# Design review of a minibinder against a ParB family partition protein

The target was a ParB/RepB/Spo0J family partition protein from Desulfobacula sp., possibly a single domain of it.

Target sequence: MPITDHKNYPFSFYMIDIKKIDPSPYQHRKYFDENSLKELGASILLDGLIEPIVVRPQKKDRFQLIAGERRLRAIKDYTDMTIIQAKIAEVDDLQA

Starting minibinder: PPRASKENREIAKALLKEVIEADVNKAAARVLFNTAANHLGAEDRKEELRELLKKYGDKLSLEEIKELARKMLEEVEEEEAEEAQ

Here is the predicted structure of the unmutated complex.
Amino acid sequence: MPITDHKNYPFSFYMIDIKKIDPSPYQHRKYFDENSLKELGASILLDGLIEPIVVRPQKKDRFQLIAGERRLRAIKDYTDMTIIQAKIAEVDDLQA
Amino acid sequence: PPRASKENREIAKALLKEVIEADVNKAAARVLFNTAANHLGAEDRKEELRELLKKYGDKLSLEEIKELARKMLEEVEEEEAEEAQ
Repeated sequence: MPITDHKNYPFSFYMIDIKKIDPSPYQHRKYFDENSLKELGASILLDGLIEPIVVRPQKKDRFQLIAGERRLRAIKDYTDMTIIQAKIAEVDDLQA
Repeated sequence: PPRASKENREIAKALLKEVIEADVNKAAARVLFNTAANHLGAEDRKEELRELLKKYGDKLSLEEIKELARKMLEEVEEEEAEEAQ
């Protein structure tokens, strides 16, 4: 479990098991070009994440995706990463 | 180029420690290392380590990537020690 306690993060950043992230109920699923996702996955492997995904906590150590669907999809489909850096957003998820 | 903020260094150190200590696979180690480097910015030894991983990451073992992460963490901790004096 790649979870660090709050003392080591000046923001609500966490290392999260990708399998524990549920899709956003607010995000309309869009077509994602397969080659574009593959290129994004390769770019993430080479350059890292420029912006973290944003999630909210849910029950049983699960998280719901708020932002970053394309990045998460590229990671799931075109890398074999098991954990990801994410920001935790509790206050902002109802503003949509 | 601006030096990394205290906040960005704390995030980077957490990411590097995850690479070193956690049960991660090679893909996660590469991404976490590179994400840490993004928070630190590119200069001197840190850029050299980042470029080594970028150029040779497919050929490096997980243990070699963890060694790169240890070296990066040492650079950050040395910078912090100098600033605390």

Every structure and binding outcome described here was predicted by computation, and none was measured.

Step 1. Mutating Ala28 to Leu, in the binder's second helix, gave a poorer predicted binder. The alanine had only grazed the target's Met81, Thr82 and Ile83, where a loop runs into a strand. With leucine the complex could not be modelled with confidence, so there were no reliable new contacts to compare. A bulky, nonpolar side chain may have fitted badly so close to the target's backbone. The starting sequence remained the working design.

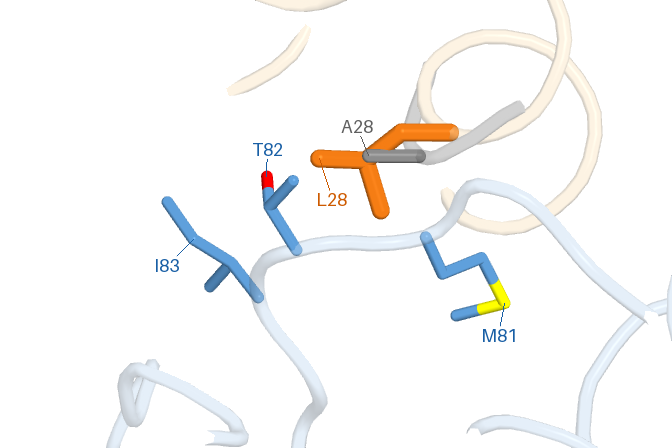
Ala28 to Leu beside the target's Met81, Thr82 and Ile83, with the old side chain in gray, the new one in orange and target residues in blue. The close-ups each come from a single predicted structure, whose polar contacts are dashed; only those that persist from model to model count as bonds in the text.

Step 2. With Glu18 to Thr, in the first helix, predicted affinity rose sharply. The glutamate had rested against the target's Pro2 and Met15, and the threonine kept only Met15. Elsewhere, the binder's Arg30 settled against the target's Leu45. The binder's Lys46 came to lie along the target's Asp47 and hydrogen-bond to its backbone, while a salt bridge from the binder's Lys54 to that aspartate disappeared. A small, uncharged side chain probably suited these nonpolar neighbors better than a carboxylate, though the local contacts alone did not explain so large a gain. Thr18 was carried forward.

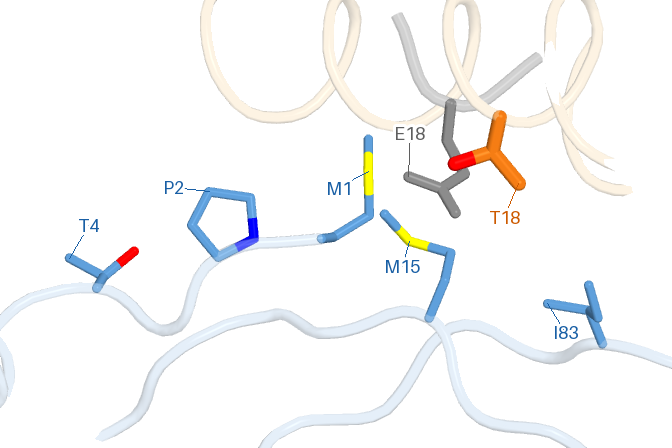
Glu18 to Thr, with target residues including Pro2, Met15 and Ile83.

Step 3. Ala28 to Asp was computed to be favorable. Where alanine had hardly reached the target, aspartate fitted against Met81, Thr82 and Ile83, formed hydrogen bonds to the backbone of Thr82 and Ile83, and also bonded to the Thr82 side chain. Exposed backbone at the start of a strand offers polar partners that neither alanine nor leucine can satisfy with its side chain, which likely accounted for the gain. The binder's Glu7 also met the target's Phe11, and the Lys54 salt bridge returned. Against this, the binder lost the contacts of Thr18 with Met15 and Arg30 with Leu45, along with the Lys46 hydrogen bond. Asp28 joined the working design.

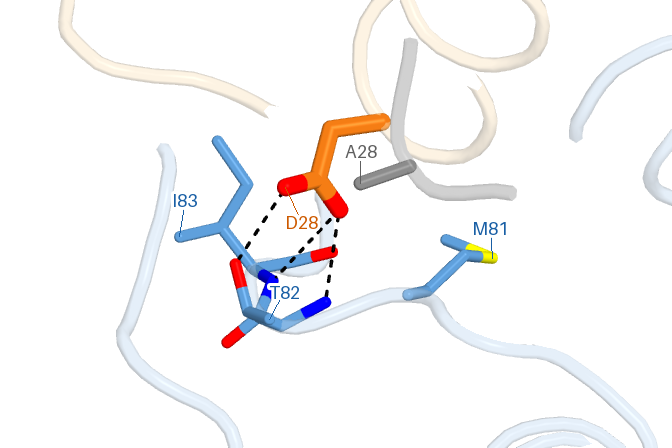
Ala28 to Asp next to the target's Met81, Thr82 and Ile83.

Step 4. Computed binding went up when Arg30, in the second helix, was changed to Gln. The arginine had only brushed Leu45 and Leu46, near the end of a target helix. Glutamine lay against Leu45 and hydrogen-bonded to its backbone. Carbonyls at the end of a helix often lack partners, and the shorter, neutral amide seemed well placed to serve as one. The binder's Lys46 also regained its hold on the target's Asp47, while the binder's Asn34 and Lys54 lost their contacts with that residue. Gln30 was kept alongside Thr18 and Asp28.

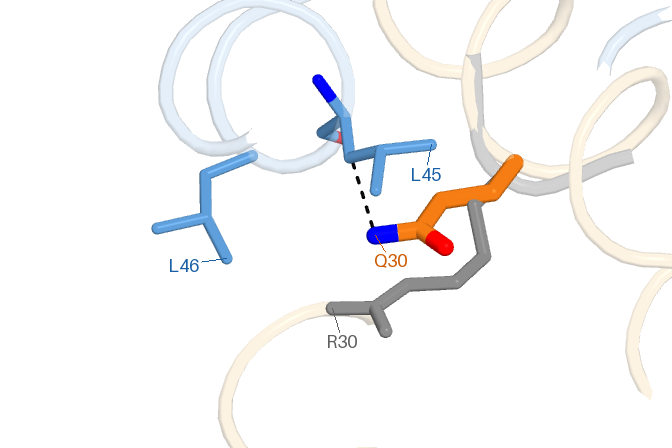
Arg30 to Gln near the target's Leu45 and Leu46.

Step 5. Changing the binder's Arg45 to His, in the third helix, lowered predicted affinity. Neither side chain made lasting contact with the target, so the effect appeared to be indirect. The neighboring Lys46 lost its hydrogen bond to the target's Asp47 backbone, and Gln30 came away from the target's Leu45. New contacts did not compensate, among them the binder's Leu15 against the target's Phe13 and the Lys54 salt bridge. Arg45 was retained.

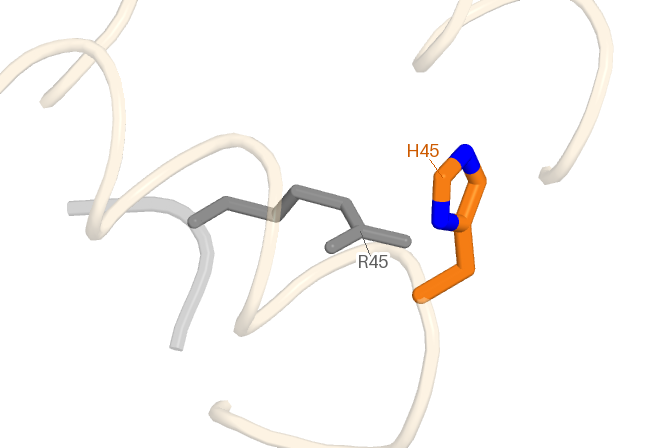
Arg45 to His, with the old binder laid onto the new pose and no target residue near enough to draw.

Step 6. Ser61 to Pro, in a binder loop away from the interface, was computed to be unfavorable. Neither residue engaged the target. Even so, the binder's first helix gained contacts, Leu15 with the target's Tyr9 and Phe13 and Thr18 with its Ile3. The second helix lost the hold of Gln30 on Leu45 and of Val31 on Ile44. Proline restricts the backbone and may have shifted how the helices sat together, but the contacts did not establish a cause. The mutation was dropped.

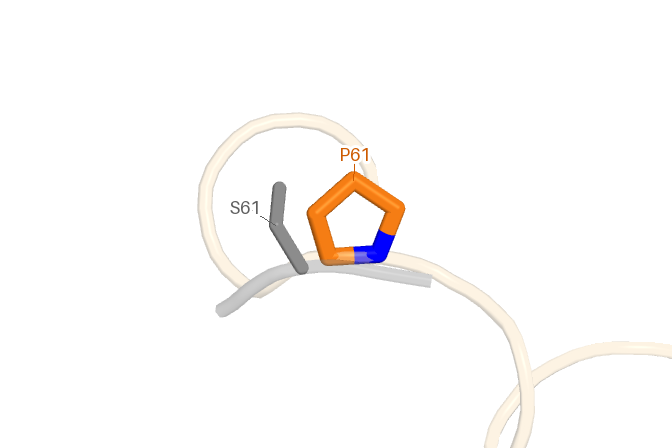
Ser61 to Pro, with no target residue close enough to be shown.

Step 7. Lys17 to Arg, in the first helix, made the design a poorer predicted binder. The mutation preserved the positive charge, and neither residue had a steady partner on the target. The binder's Asn34 picked up contact with the target's Asp47, but Gln30 let go of Leu45 and Lys46 lost its backbone hydrogen bond. Nothing at position 17 itself explained these distant changes. The working design kept its lysine.

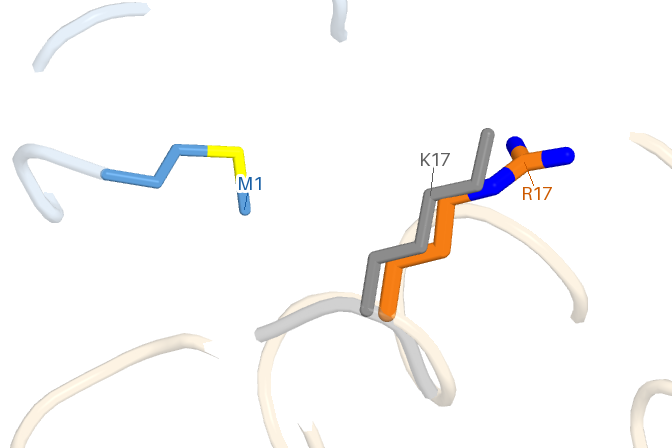
Lys17 to Arg, shown with the target's Met1.

Step 8. Replacing Asp28 with Ser left computed binding about the same. Serine did not fill the space against the target's Met81, Thr82 and Ile83 as aspartate had, yet it preserved the hydrogen bonds to the backbone of Thr82 and Ile83 and to the Thr82 side chain. This suggested that the site called for a short hydrogen-bonding group, and that negative charge and the extra packing were dispensable. With no clear gain, Asp28 stayed.

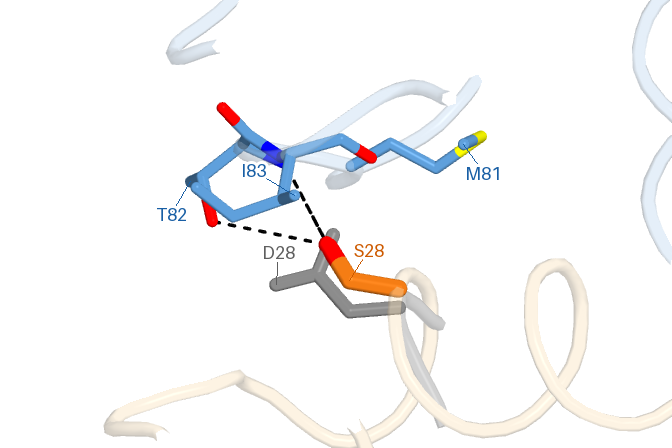
Asp28 to Ser beside the target's Met81, Thr82 and Ile83.

Step 9. Predicted affinity fell with Leu32 to Phe, in the second helix. Leucine had sat against the target's strand residues Met15 and Ile83, and phenylalanine kept both while reaching Ile84. The binder's Val24 also gained contact with Ile83, and its Val31 with Gly48. However, Gln30 parted from the target's Leu45, and the Lys46 hydrogen bond to Asp47 was lost. The larger ring may have nudged the helix out of position, gaining nonpolar contact at the expense of backbone hydrogen bonds. Leu32 was retained.

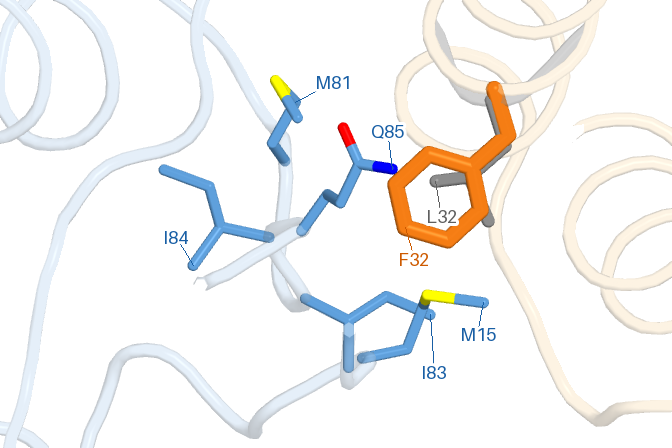
Leu32 to Phe among target residues including Met15, Ile83 and Ile84.

Step 10. Glu10 to Met, in the first helix, had no clear effect on predicted affinity. The glutamate had leaned on the target's Pro10, in a loop, whereas methionine only skimmed it. Since both the charge and most of the contact could be removed without consequence, this position seemed to contribute little. The working design was unchanged.

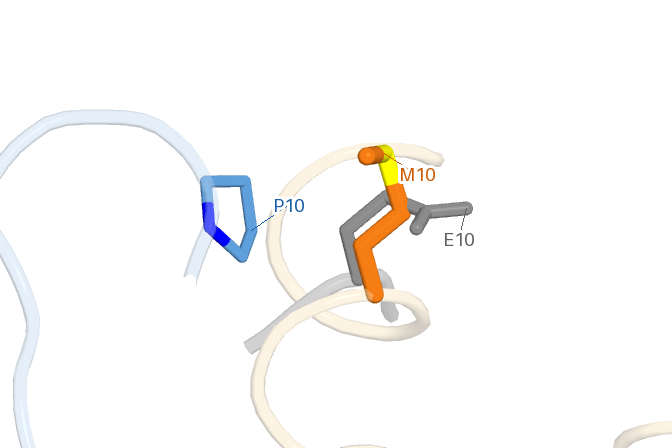
Glu10 to Met next to the target's Pro10.

Step 11. Computed binding went down steeply when the binder's Lys46, in the third helix, became Ala. The lysine had stretched along the target's Asp47 and hydrogen-bonded to its backbone, and alanine made no lasting contact at all. Gln30 lost its hold on the target's Leu45 as well. The binder's Asn34 touched Asp47 and Lys54 formed its salt bridge there, but these were evidently poor substitutes. A long side chain ending in a hydrogen-bond donor appeared to be important for securing this end of the target helix. Lys46 stayed in the working design.

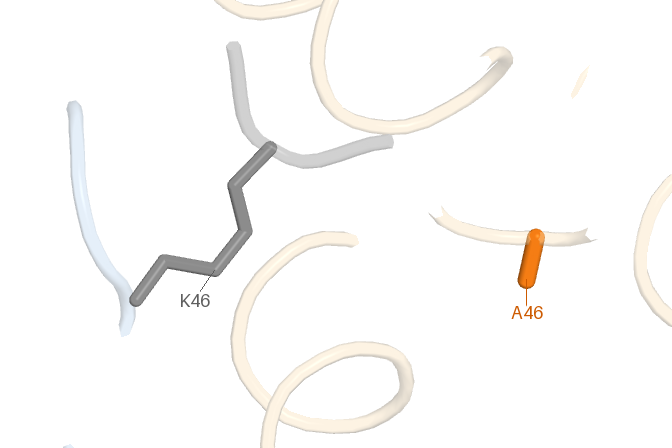
Lys46 to Ala, with the old binder superimposed on the new pose and no target residue within drawing range.

Step 12. Lengthening Asp28 to Glu was computed to be unfavorable. Glutamate still hydrogen-bonded to the target's Thr82 and Ile83 and touched Met81 and Ile83, but it no longer fitted closely against Thr82. Nearby, the binder's Ala27 lost contact with Asp80 and Met81, and its Leu32 with Ile83, while Asn34 gained contact with Asp47. Keeping the same bonds with a longer side chain probably held the helix farther from the target. That reading agreed with the preference for aspartate or serine, and with the poor result for leucine. The mutation was not kept.

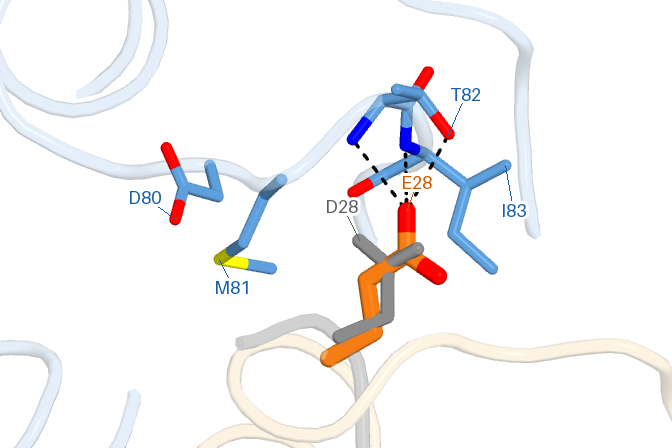
Asp28 to Glu with the target's Asp80, Met81, Thr82 and Ile83.

Step 13. Predicted affinity held roughly level after Ala22 to Val, in the loop between the binder's first and second helices. Alanine had touched Ile3, near the target's N terminus, and valine found no steady partner. The contact with Ile3 therefore seemed to matter little. Ala22 was left in place.

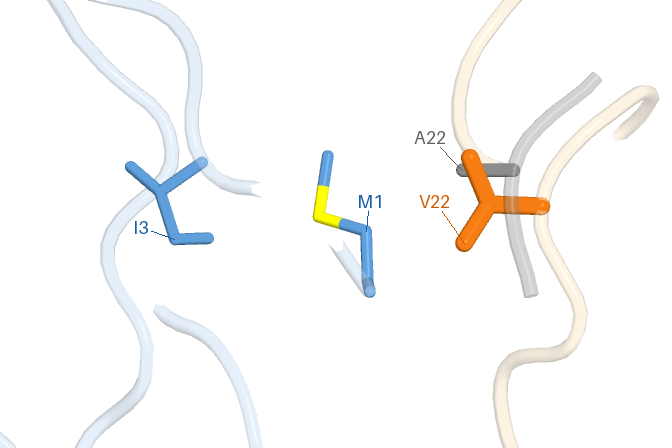
Ala22 to Val near the target's Met1 and Ile3.

Step 14. Val24 to Phe, in the same loop, produced a poorer predicted binder. Valine had made only glancing contact with the target's Ile83, and phenylalanine pressed against it more fully. No other contact changed, so the contacts did not explain the decline. As at position 32, a larger aromatic side chain touched more of the target without helping. Val24 was retained.

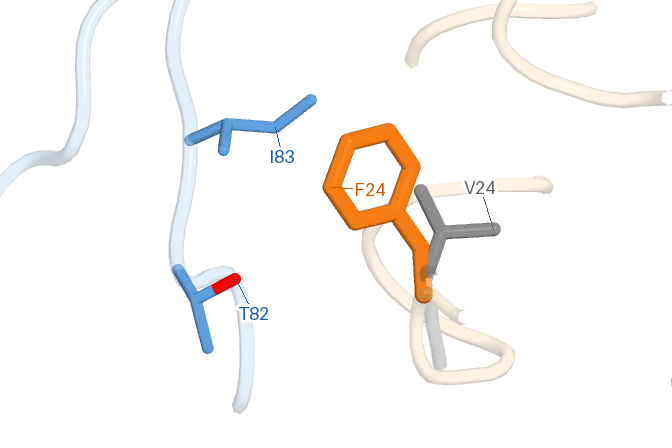
Val24 to Phe near the target's Thr82 and Ile83, with the old binder laid onto the new pose.

Step 15. With Lys17 to His, computed binding was essentially unchanged. Like lysine and arginine, histidine made no lasting contact with the target, and the only difference was that the binder's Thr18 again met the target's Met15. Position 17 thus did not seem to need a full positive charge, and the earlier cost of arginine remained unexplained. The working design stayed as it was.

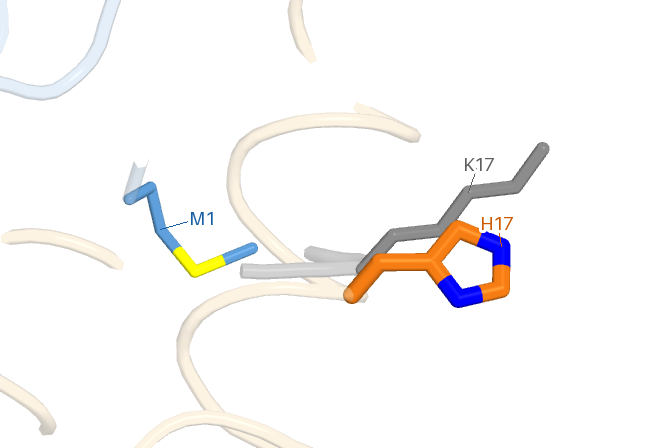
Lys17 to His, shown with the target's Met1.

Step 16. Mutating the binder's Leu15 to Gln, in the first helix, lowered predicted affinity. Leucine had rested on the target's Met15, whereas glutamine left it and only grazed Tyr9 and Gln85. Farther away, Gln30 no longer lay against the target's Leu45, and Lys46 released Asp47 as the Lys54 salt bridge reappeared. A polar amide was probably a poor replacement on this nonpolar strand surface. Leu15 was kept.

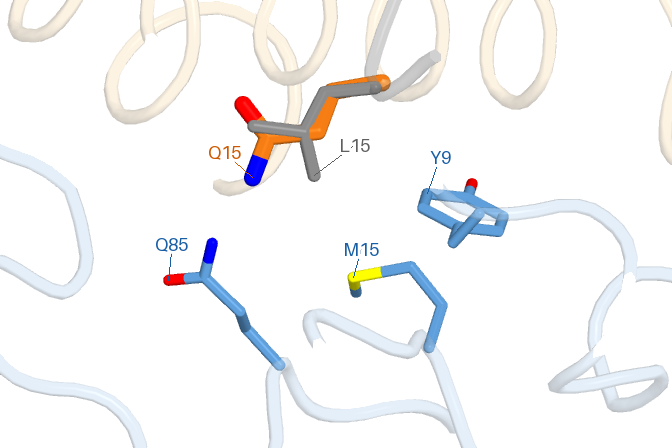
Leu15 to Gln with the target's Tyr9, Met15 and Gln85.

The best design overall was the working design from step 4, which carried Glu18 to Thr, Ala28 to Asp and Arg30 to Gln. It was a far better predicted binder than the starting sequence, and its interface was modelled with confidence.

Final minibinder: PPRASKENREIAKALLKTVIEADVNKADAQVLFNTAANHLGAEDRKEELRELLKKYGDKLSLEEIKELARKMLEEVEEEEAEEAQ

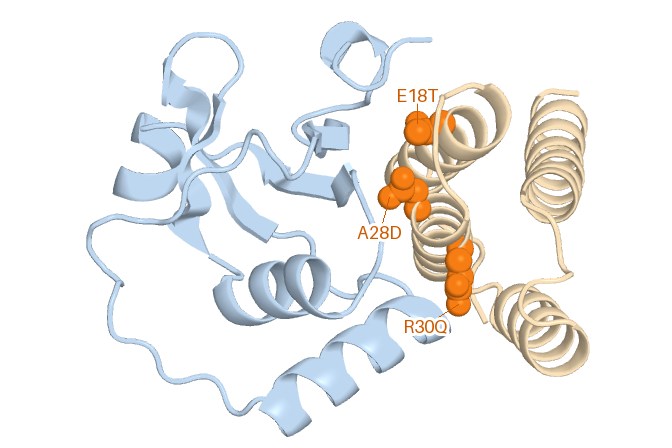
The whole final complex, with the target in pale blue, the binder in pale orange and the side chains that differ from the start as orange spheres.

The predictions favored a binder that hydrogen-bonded to the target's backbone in two regions. At the target's Thr82 and Ile83, binder position 28 needed a short polar side chain, with Asp and Ser performing alike. At the helix end spanning the target's Leu45 to Asp47, the predictions favored Gln at binder position 30 and the long Lys at position 46, whose replacement was the costliest mutation. Many of the unfavorable steps weakened the contacts of this pair. The binder's Asn25, Asn34, Thr35 and Asn38 supplied further backbone hydrogen bonds, although they were never varied.

On the nonpolar surface around the target's Met15 and Ile83, the predictions favored Leu at binder positions 15 and 32. They also favored the small, neutral Thr at position 18, which hydrogen-bonded to the target's Tyr9 in the final model. The binder's Ile11, Ala14, Ala27 and Val31 completed the nonpolar contact but went untested, and positions 10 and 22 tolerated the changes tried.

The computed results argued against Leu or Glu at binder position 28, Phe at 24 or 32, a polar Gln at 15, and giving up Lys46 in the hope that a salt bridge from Lys54 would suffice. Positions outside the interface also called for care, since His at 45, Pro at 61 and Arg at 17 each lowered predicted affinity without making steady contact with the target.